# Substitutions in a nanobody against Streptomyces PqqD

The surface this nanobody covers on coenzyme PQQ synthesis protein D (PqqD) is mostly helical, with hydrophobic side chains bordered by acidic ones and a loop along one edge. All structures and binding effects described here come from prediction rather than measurement.

Target sequence: MAAPHPFGPEAVPRRSMSARMRKFRGKLIVANGPHAVELDEIGTFVFKRVDGQATVQGIAEQLAAEYDVSVQVAAEDIGELLADLAGSGVVEATAP

Starting nanobody: EVQLVESGGGLVRAGGSLRLSCAASLRTFFRRFYTRGWFRQDPGKEREFVAAIRWADGSTSYPDSVKGRFTISKDNARNAVYLQMNNLKPEDTAVYYCAVKIIRRGGAGEYAYWGQGTQVTVSS

Structure prediction before any mutation:
């Protein structure tokens, strides 16, 4: 079982106030100070929907509408990405 | 962006074996959205499909030309795929590329990310 993180299906992620983002050659680069992460196509899709309003489940439903994966697989992978971005100070969970 | 690095190519005599590796040098959180594949190409010819594995369920596919001789496998921890090539023939001589395809709803995807290739030469 993966280590617990705060980004289960009901979590509402938001971008950290200190995070910066820019596009470069069609890819999204997100950063907090010295910590920069280049997002792939699917990571970019997810990050664009991190707005402090959508749940992980809601983002997963949108992702599964575009890609041939289950909502559950999408939600699990989204949660792991968001946990990594939270470790870099780019995103945070809001209280439910 | 996914970066793919092939290794394990070389010169081998007919009937021999080689094992190719392809590692992603960058973590991806969305491996279950991908199919990983191997292709090969001789100079002046079109690239030929050799093997694929769907990351989500491990299902594999091969063309008849290599079926029974080549086996694709994956290592989740290393984010790597392997191609075990047995009973090699001179006709298997080619540059071998690993590649990644995103599985889109409602349509066949194309392989969008490619490694730089590794040479396999099979001498008679």
């Amino acid at each position: 079982m993966a280590a617990p993180h705060p980004f289960g299906p009901e979590a509402v992620p938001r971008r950290s106030m200190s995070a910066r983002m820019r596009k470069f050659r069609g890819k999204l680069i997100v950063a907090n100070g010295p910590h920069a992460v280049e997002l792939d196509e699917i990571g970019t899709f997810v990050f664009k929907r991190v707005d402090g309003q959508a749940t992980v489940q809601g983002i997963a439903e949108q992702l599964a509408a575009e890609y041939d994966v289950s909502v559950q697989v999408a939600a699990e992978d989204i949660g792991e990405l968001l946990a990594d971005l939270a470790g870099s100070g780019v995103v945070e969970a809001t209280a439910p | 962006e996914v970066q793919l690095v092939e290794s394990g190519g070389g010169l081998v005599r007919a009937g021999g074996s080689l094992r190719l590796s392809c590692a992603a040098s960058l973590r991806t959180f969305f491996r279950r959205f991908y199919t990983r594949g191997w292709f090969r190409q001789d100079p002046g010819k079109e690239r030929e499909f050799v093997a694929a594995i769907r990351w989500a369920d491990g299902s594999t596919s091969y063309p008849d030309s290599v079926k029974g001789r080549f086996t694709i496998s994956k290592d989740n921890a290393r984010n790597a795929v392997y191609l075990q090539m047995n009973n090699l023939k001179p006709e298997d001589t080619a540059v071998y590329y690993c590649a990644v395809k995103i599985i889109r709803r409602g349509g066949a995807g194309e392989y969008a990310y490619w490694g730089q290739g590794t040479q396999v030469t099979v001498s008679s």

Numbering runs sequentially along each chain, not by an antibody scheme. Every substitution is in the binder, and each variant is built on and compared with the best design so far.

## I102V

I102V leaves predicted binding about the same and is not kept. In CDR3, Ile102 rests against target Glu41 and Tyr67. The shorter valine reaches only Tyr67, so the Glu41 contact seems dispensable.

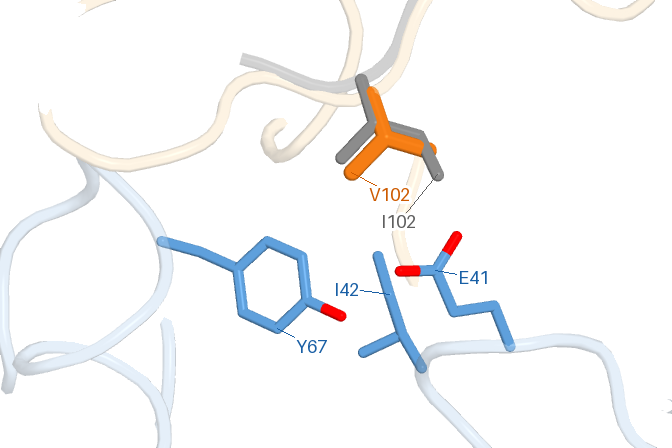
I102V beside target Glu41, Ile42 and Tyr67, with the old side chain gray, the new one orange and target residues blue. The close-ups each come from a single predicted structure, whose polar contacts are dashed; the text counts only contacts that most of the models share.

## R54N

R54N likely makes the binder neither tighter nor looser, and is set aside. Arg54 in CDR2 forms a salt bridge with target Asp68 and hydrogen-bonds to its backbone. Asparagine holds neither contact, at surprisingly little cost.

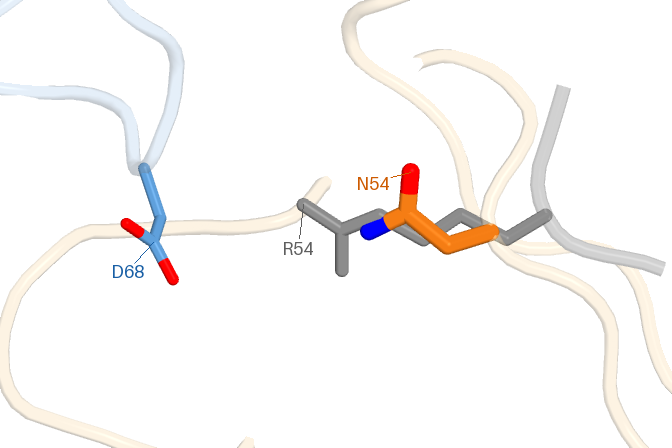
R54N beside target Asp68.

## R27K, F29V and F33Y

With R27K, F29V and F33Y in CDR1, predicted affinity falls sharply, and no reliable complex emerges. Arg27 has no stable target contact, but Phe29 lies against target Glu80, Leu81 and Asp84, and Phe33 sits among target Ile42, Leu63, Tyr67, Val69 and Ala74. Disturbed aromatic packing is plausible, though the substitutions cannot be judged separately.

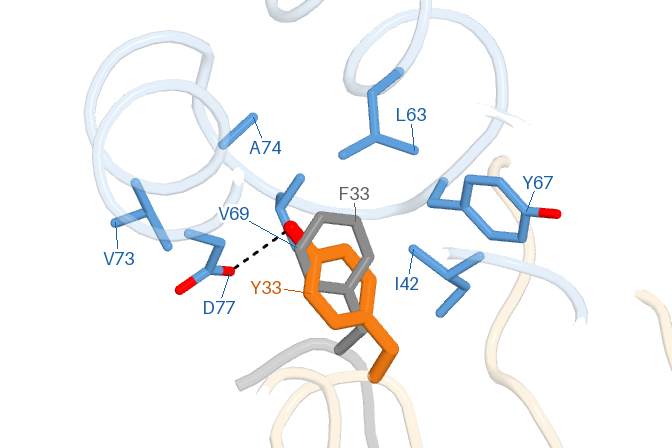
F33Y with target Ile42, Leu63, Tyr67, Val69, Ala74 and Asp77.

## R32P, I103V and R104P

Introducing R32P, I103V and R104P greatly loosens modelled binding, leaving the pose uncertain. Binder Arg32 pairs with target Glu76 and Asp77, Arg104 with target Glu41, and Ile103 makes a backbone hydrogen bond with target Asp68. The prolines remove positive charges and restrict the backbone, either of which could hurt.

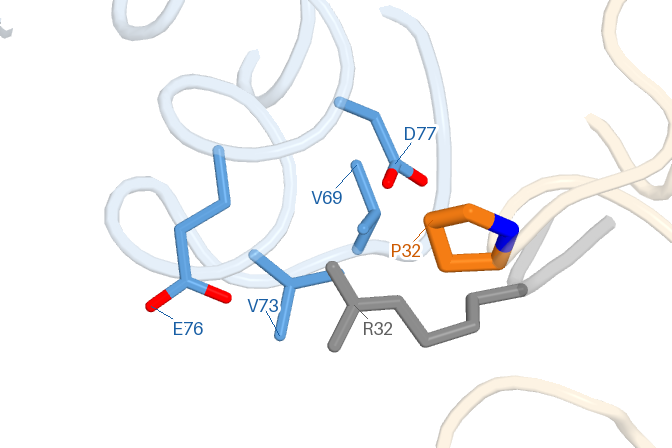
R32P near target Val69, Val73, Glu76 and Asp77.

## F29L

F29L compromises predicted affinity. Where phenylalanine spans target Glu80, Leu81 and Asp84, leucine touches only Leu81, and binder Phe30 also loses target Gly43. A broad ring probably covers this helix face better.

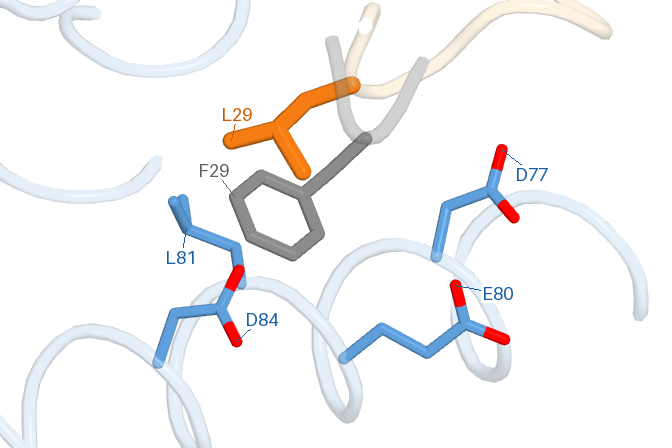
F29L with target Asp77, Glu80, Leu81 and Asp84.

## G107D

G107D increases predicted binding and becomes the best design so far. Neither residue at this CDR3 position contacts the target steadily. However, binder Arg105 gains packing against target Ala65, Glu66 and Asp68, while binder Tyr34 loses its hydrogen bond to target Asp40. The benefit may come indirectly, through the loop's shape.

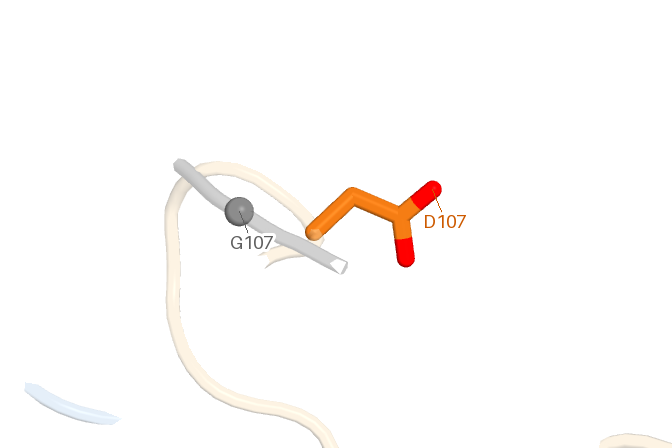
G107D, with no target residue close enough to draw.

## R54S

R54S likely makes a looser binder and is dropped. Serine gives up the salt bridge and hydrogen bond to target Asp68. Asparagine loses these too without a penalty, albeit before G107D, so the contacts alone do not explain the difference.

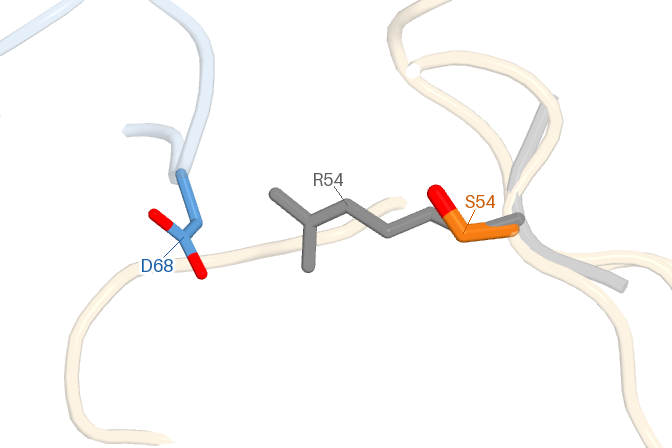
R54S beside target Asp68.

## R36I

For R36I, computed affinity roughly matches the best design so far, which stays unchanged. Neither arginine nor isoleucine engages the target from this CDR1 position, consistent with the neutral result.

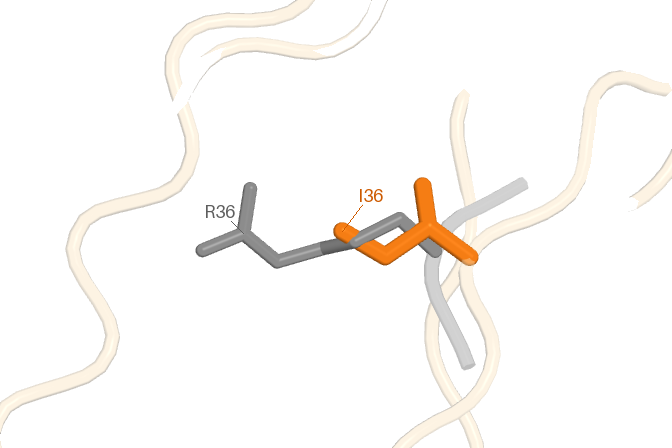
R36I, with no target residue within drawing range.

## F30W

F30W severely weakens modelled binding, and the binder can no longer be placed reliably. Phe30 fits among target Ile42, Gly43, Val46, Asp77, Ile78 and Leu81. Tryptophan's larger double ring is probably too bulky for this mostly nonpolar pocket.

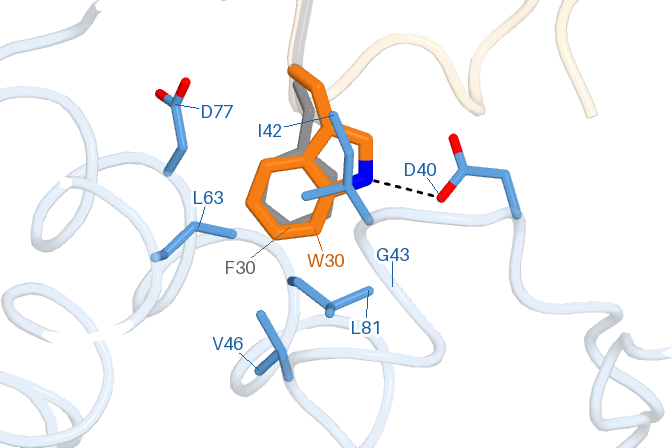
F30W among target Ile42, Gly43, Val46, Asp77 and Leu81.

## F33V, I102L and I103S

Together, F33V, I102L and I103S leave predicted affinity badly compromised, with no dependable pose. Valine would fill much less of the Phe33 pocket, while the CDR3 substitutions alter side chains facing target Glu41, Tyr67 and Asp68. This variant cannot apportion the loss.

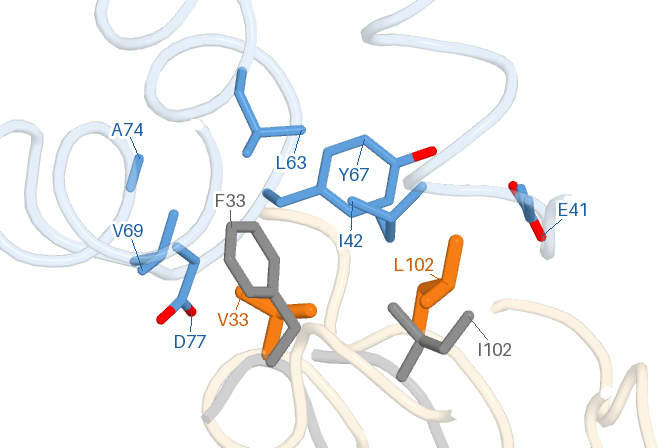
F33V and I102L with target Glu41, Ile42, Leu63, Tyr67 and Val69.

## F29L, F30Y and F33H

Combining F29L, F30Y and F33H gives a large decrease in predicted binding and an unresolved complex. F29L is already unfavorable alone. The other substitutions bring polar groups into the hydrophobic pockets on either side of target Ile42, which may add to the cost.

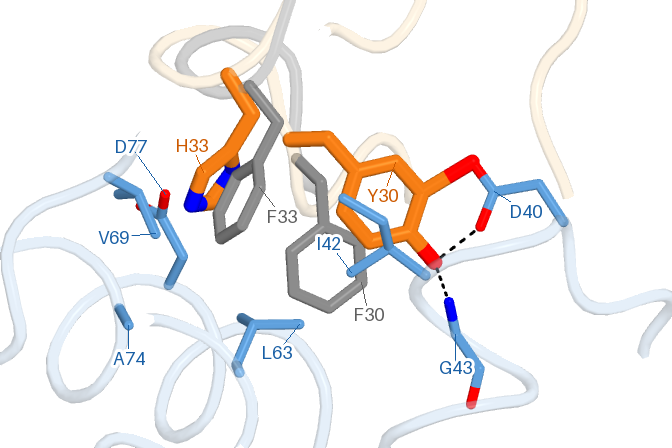
F33H and F30Y with target Ile42, Gly43, Leu63, Val69 and Asp77.

## Y34G

Y34G likely makes a far looser binder, with no trustworthy pose. Tyr34 only grazes target Asp40 at this stage, so lost contact hardly explains it. The ring may support CDR1's shape, which flexible glycine would not.

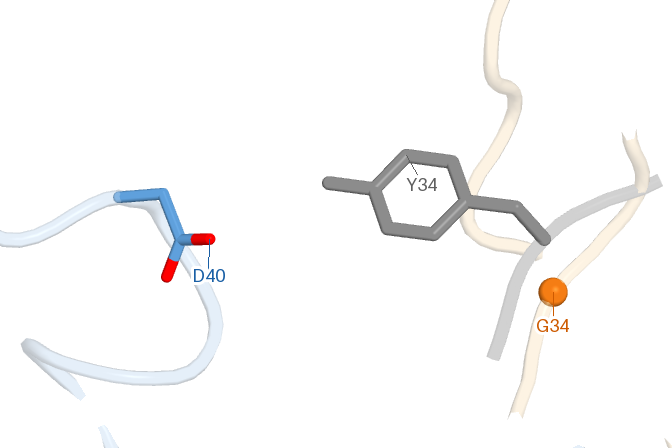
Y34G near target Asp40.

## F33M

With F33M, computed affinity drops steeply and the binder finds no convincing placement. Phe33 contacts target Ile42, Leu63, Tyr67, Val69, Ala74 and, in this design, Asp77. Methionine is also hydrophobic, which suggests that the pocket needs a flat, rigid shape as well.

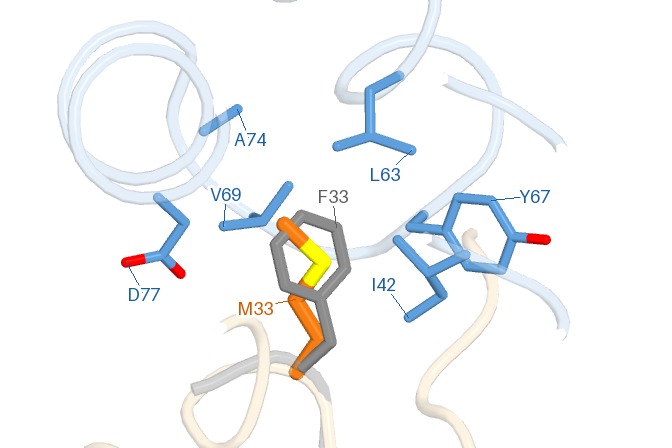
F33M among target Ile42, Leu63, Tyr67, Val69, Ala74 and Asp77.

## I103S

I103S tightens modelled binding and is carried forward alongside G107D. Serine keeps the backbone hydrogen bond with target Asp68 but sheds isoleucine's packing against it. Binder Tyr34 regains target Asp40 and Ile42, while binder Thr28 loses a hydrogen bond to Asp40.

A small polar side chain may suit this acidic edge better. The result also points toward the other substitutions as the cause of the earlier loss with F33V and I102L.

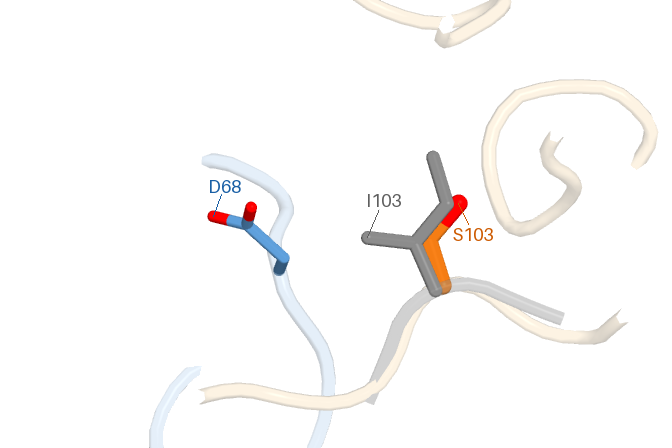
I103S beside target Asp68.

## R31E, D107G and A112D

With R31E, D107G and A112D, predicted affinity improves. All are kept, returning position 107 to glycine. Arg31 in CDR1 only brushes target Asp77, and none of the new residues makes a steady contact.

Binder Thr28 recovers its hydrogen bond to target Asp40, while binder Tyr34 loses Asp40 and Ile42, and binder Arg104 loses target Tyr67. These shifts do not explain the gain, and no single substitution can be credited.

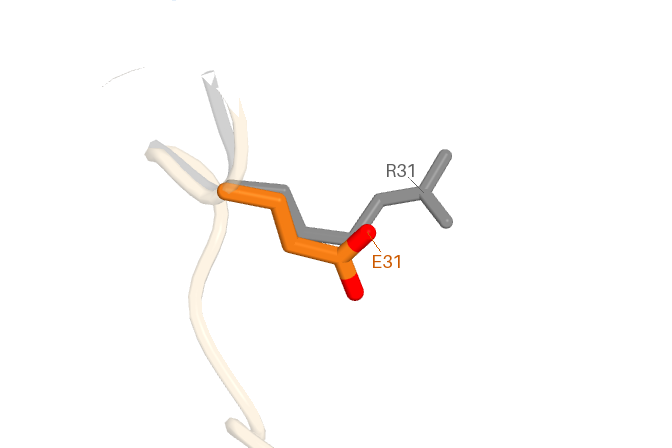
R31E, with no target residue near enough to show.

## F33Y

F33Y alone produces a large decrease in predicted binding. Tyrosine keeps most of the packing and hydrogen-bonds to target Asp77, but loses target Ala74. Binder Phe30 also loses target Ile78, and binder Arg32 its salt bridge with target Glu76.

New contacts, including a salt bridge from binder Arg104 to target Glu66, do not compensate. The hydroxyl probably shifts the ring in a snug pocket.

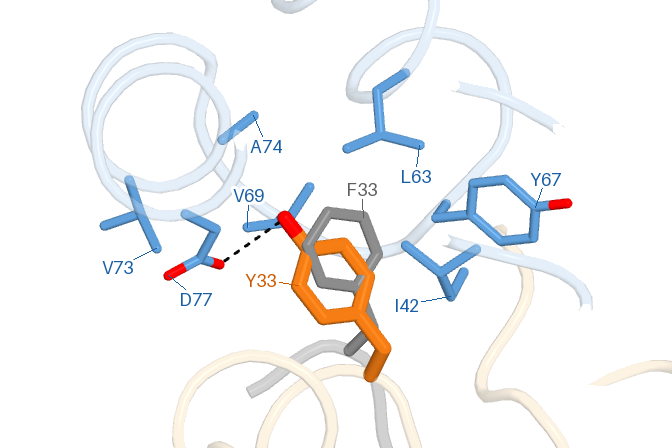
F33Y among target Ile42, Leu63, Tyr67, Val69, Ala74 and Asp77.

## F30W, F33M and R54F

F30W, F33M and R54F likely make a much looser binder, and no credible complex forms. Both CDR1 substitutions are disruptive alone, so any further cost of replacing the arginine that pairs with target Asp68 is hidden.

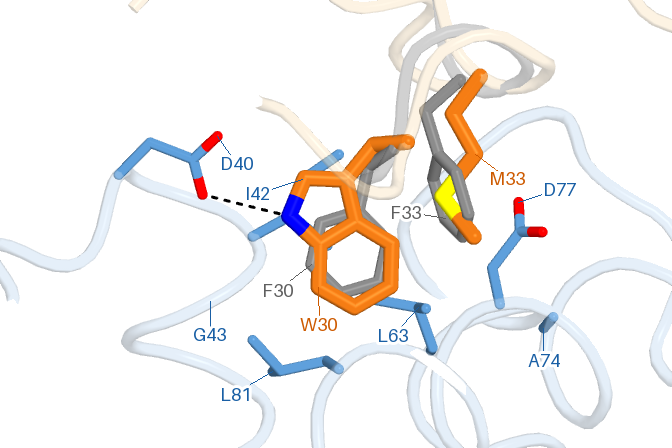
F30W and F33M with target Ile42, Gly43, Leu63, Ala74, Asp77 and Leu81.

## F29L, R54Y and A56G

With F29L, R54Y and A56G, computed affinity is greatly reduced. Leu29 again reaches only target Leu81. In CDR2, Tyr54 loses target Asp68, and Gly56 lacks alanine's faint contact with target Val69. Binder Arg104 regains target Tyr67, but the combined losses apparently outweigh that.

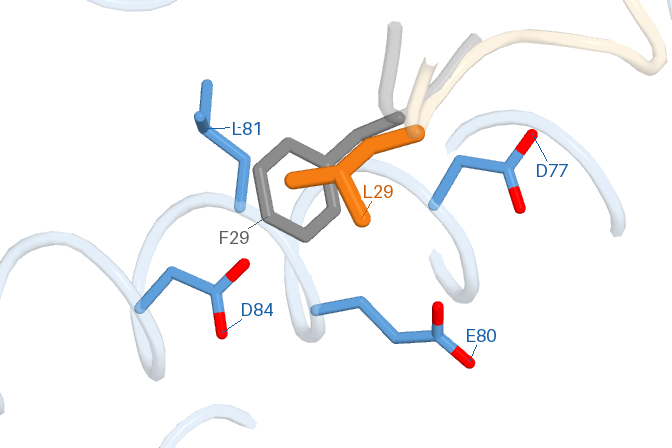
F29L beside target Asp77, Glu80, Leu81 and Asp84.

## R32I

R32I greatly loosens modelled binding, leaving no well-defined pose. Arg32 lies against target Val73 and forms salt bridges with Glu76 and Asp77. Isoleucine cannot pair with these acids, a probable cause that also fits the earlier variant containing R32P.

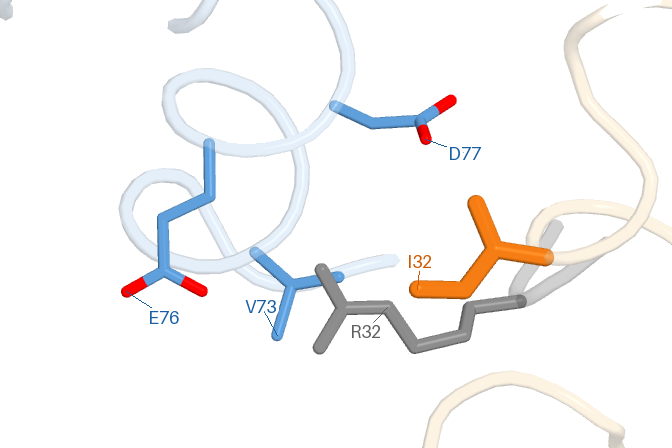
R32I near target Val73, Glu76 and Asp77.

## The resulting design

The best design overall carries R31E, I103S and A112D. It has a confidently modelled interface and is predicted to bind far better than the starting nanobody.

Final sequence: EVQLVESGGGLVRAGGSLRLSCAASLRTFFERFYTRGWFRQDPGKEREFVAAIRWADGSTSYPDSVKGRFTISKDNARNAVYLQMNNLKPEDTAVYYCAVKISRRGGAGEYDYWGQGTQVTVSS

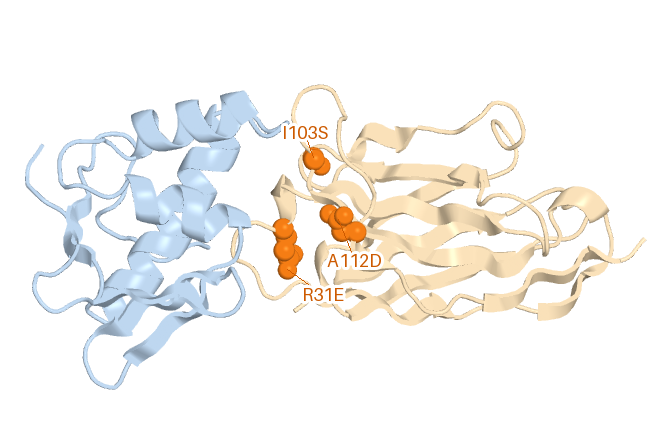
The final complex, with the target pale blue, the binder pale orange and side chains that differ from the start as orange spheres.

## What PqqD wants from a binder

The predictions favor a phenylalanine core in CDR1. Binder Phe30 and Phe33 fill the pockets around target Ile42, and Phe29 covers the helix at target Leu81. Beside them, Arg32 supplies positive charge for target Glu76 and Asp77. Binder Tyr34 is worth keeping despite its intermittent contacts.

In CDR3, the modelled interface uses backbone hydrogen bonds from positions 103 and 105 to target Asp68, Glu66 and Ala64, with serine preferred over isoleucine at 103. Binder Arg104 pairs with target Glu41, though it is never tested alone. Position 102 accepts isoleucine or valine against target Tyr67. In CDR2, arginine is the safest choice at 54, although asparagine is tolerated.

The predictions argue against a smaller side chain at 29, a bulkier one at 30, an added hydroxyl or flexible chain at 33, an uncharged residue at 32, and glycine at 34. They leave more room for change at the rim of the interface and just outside it.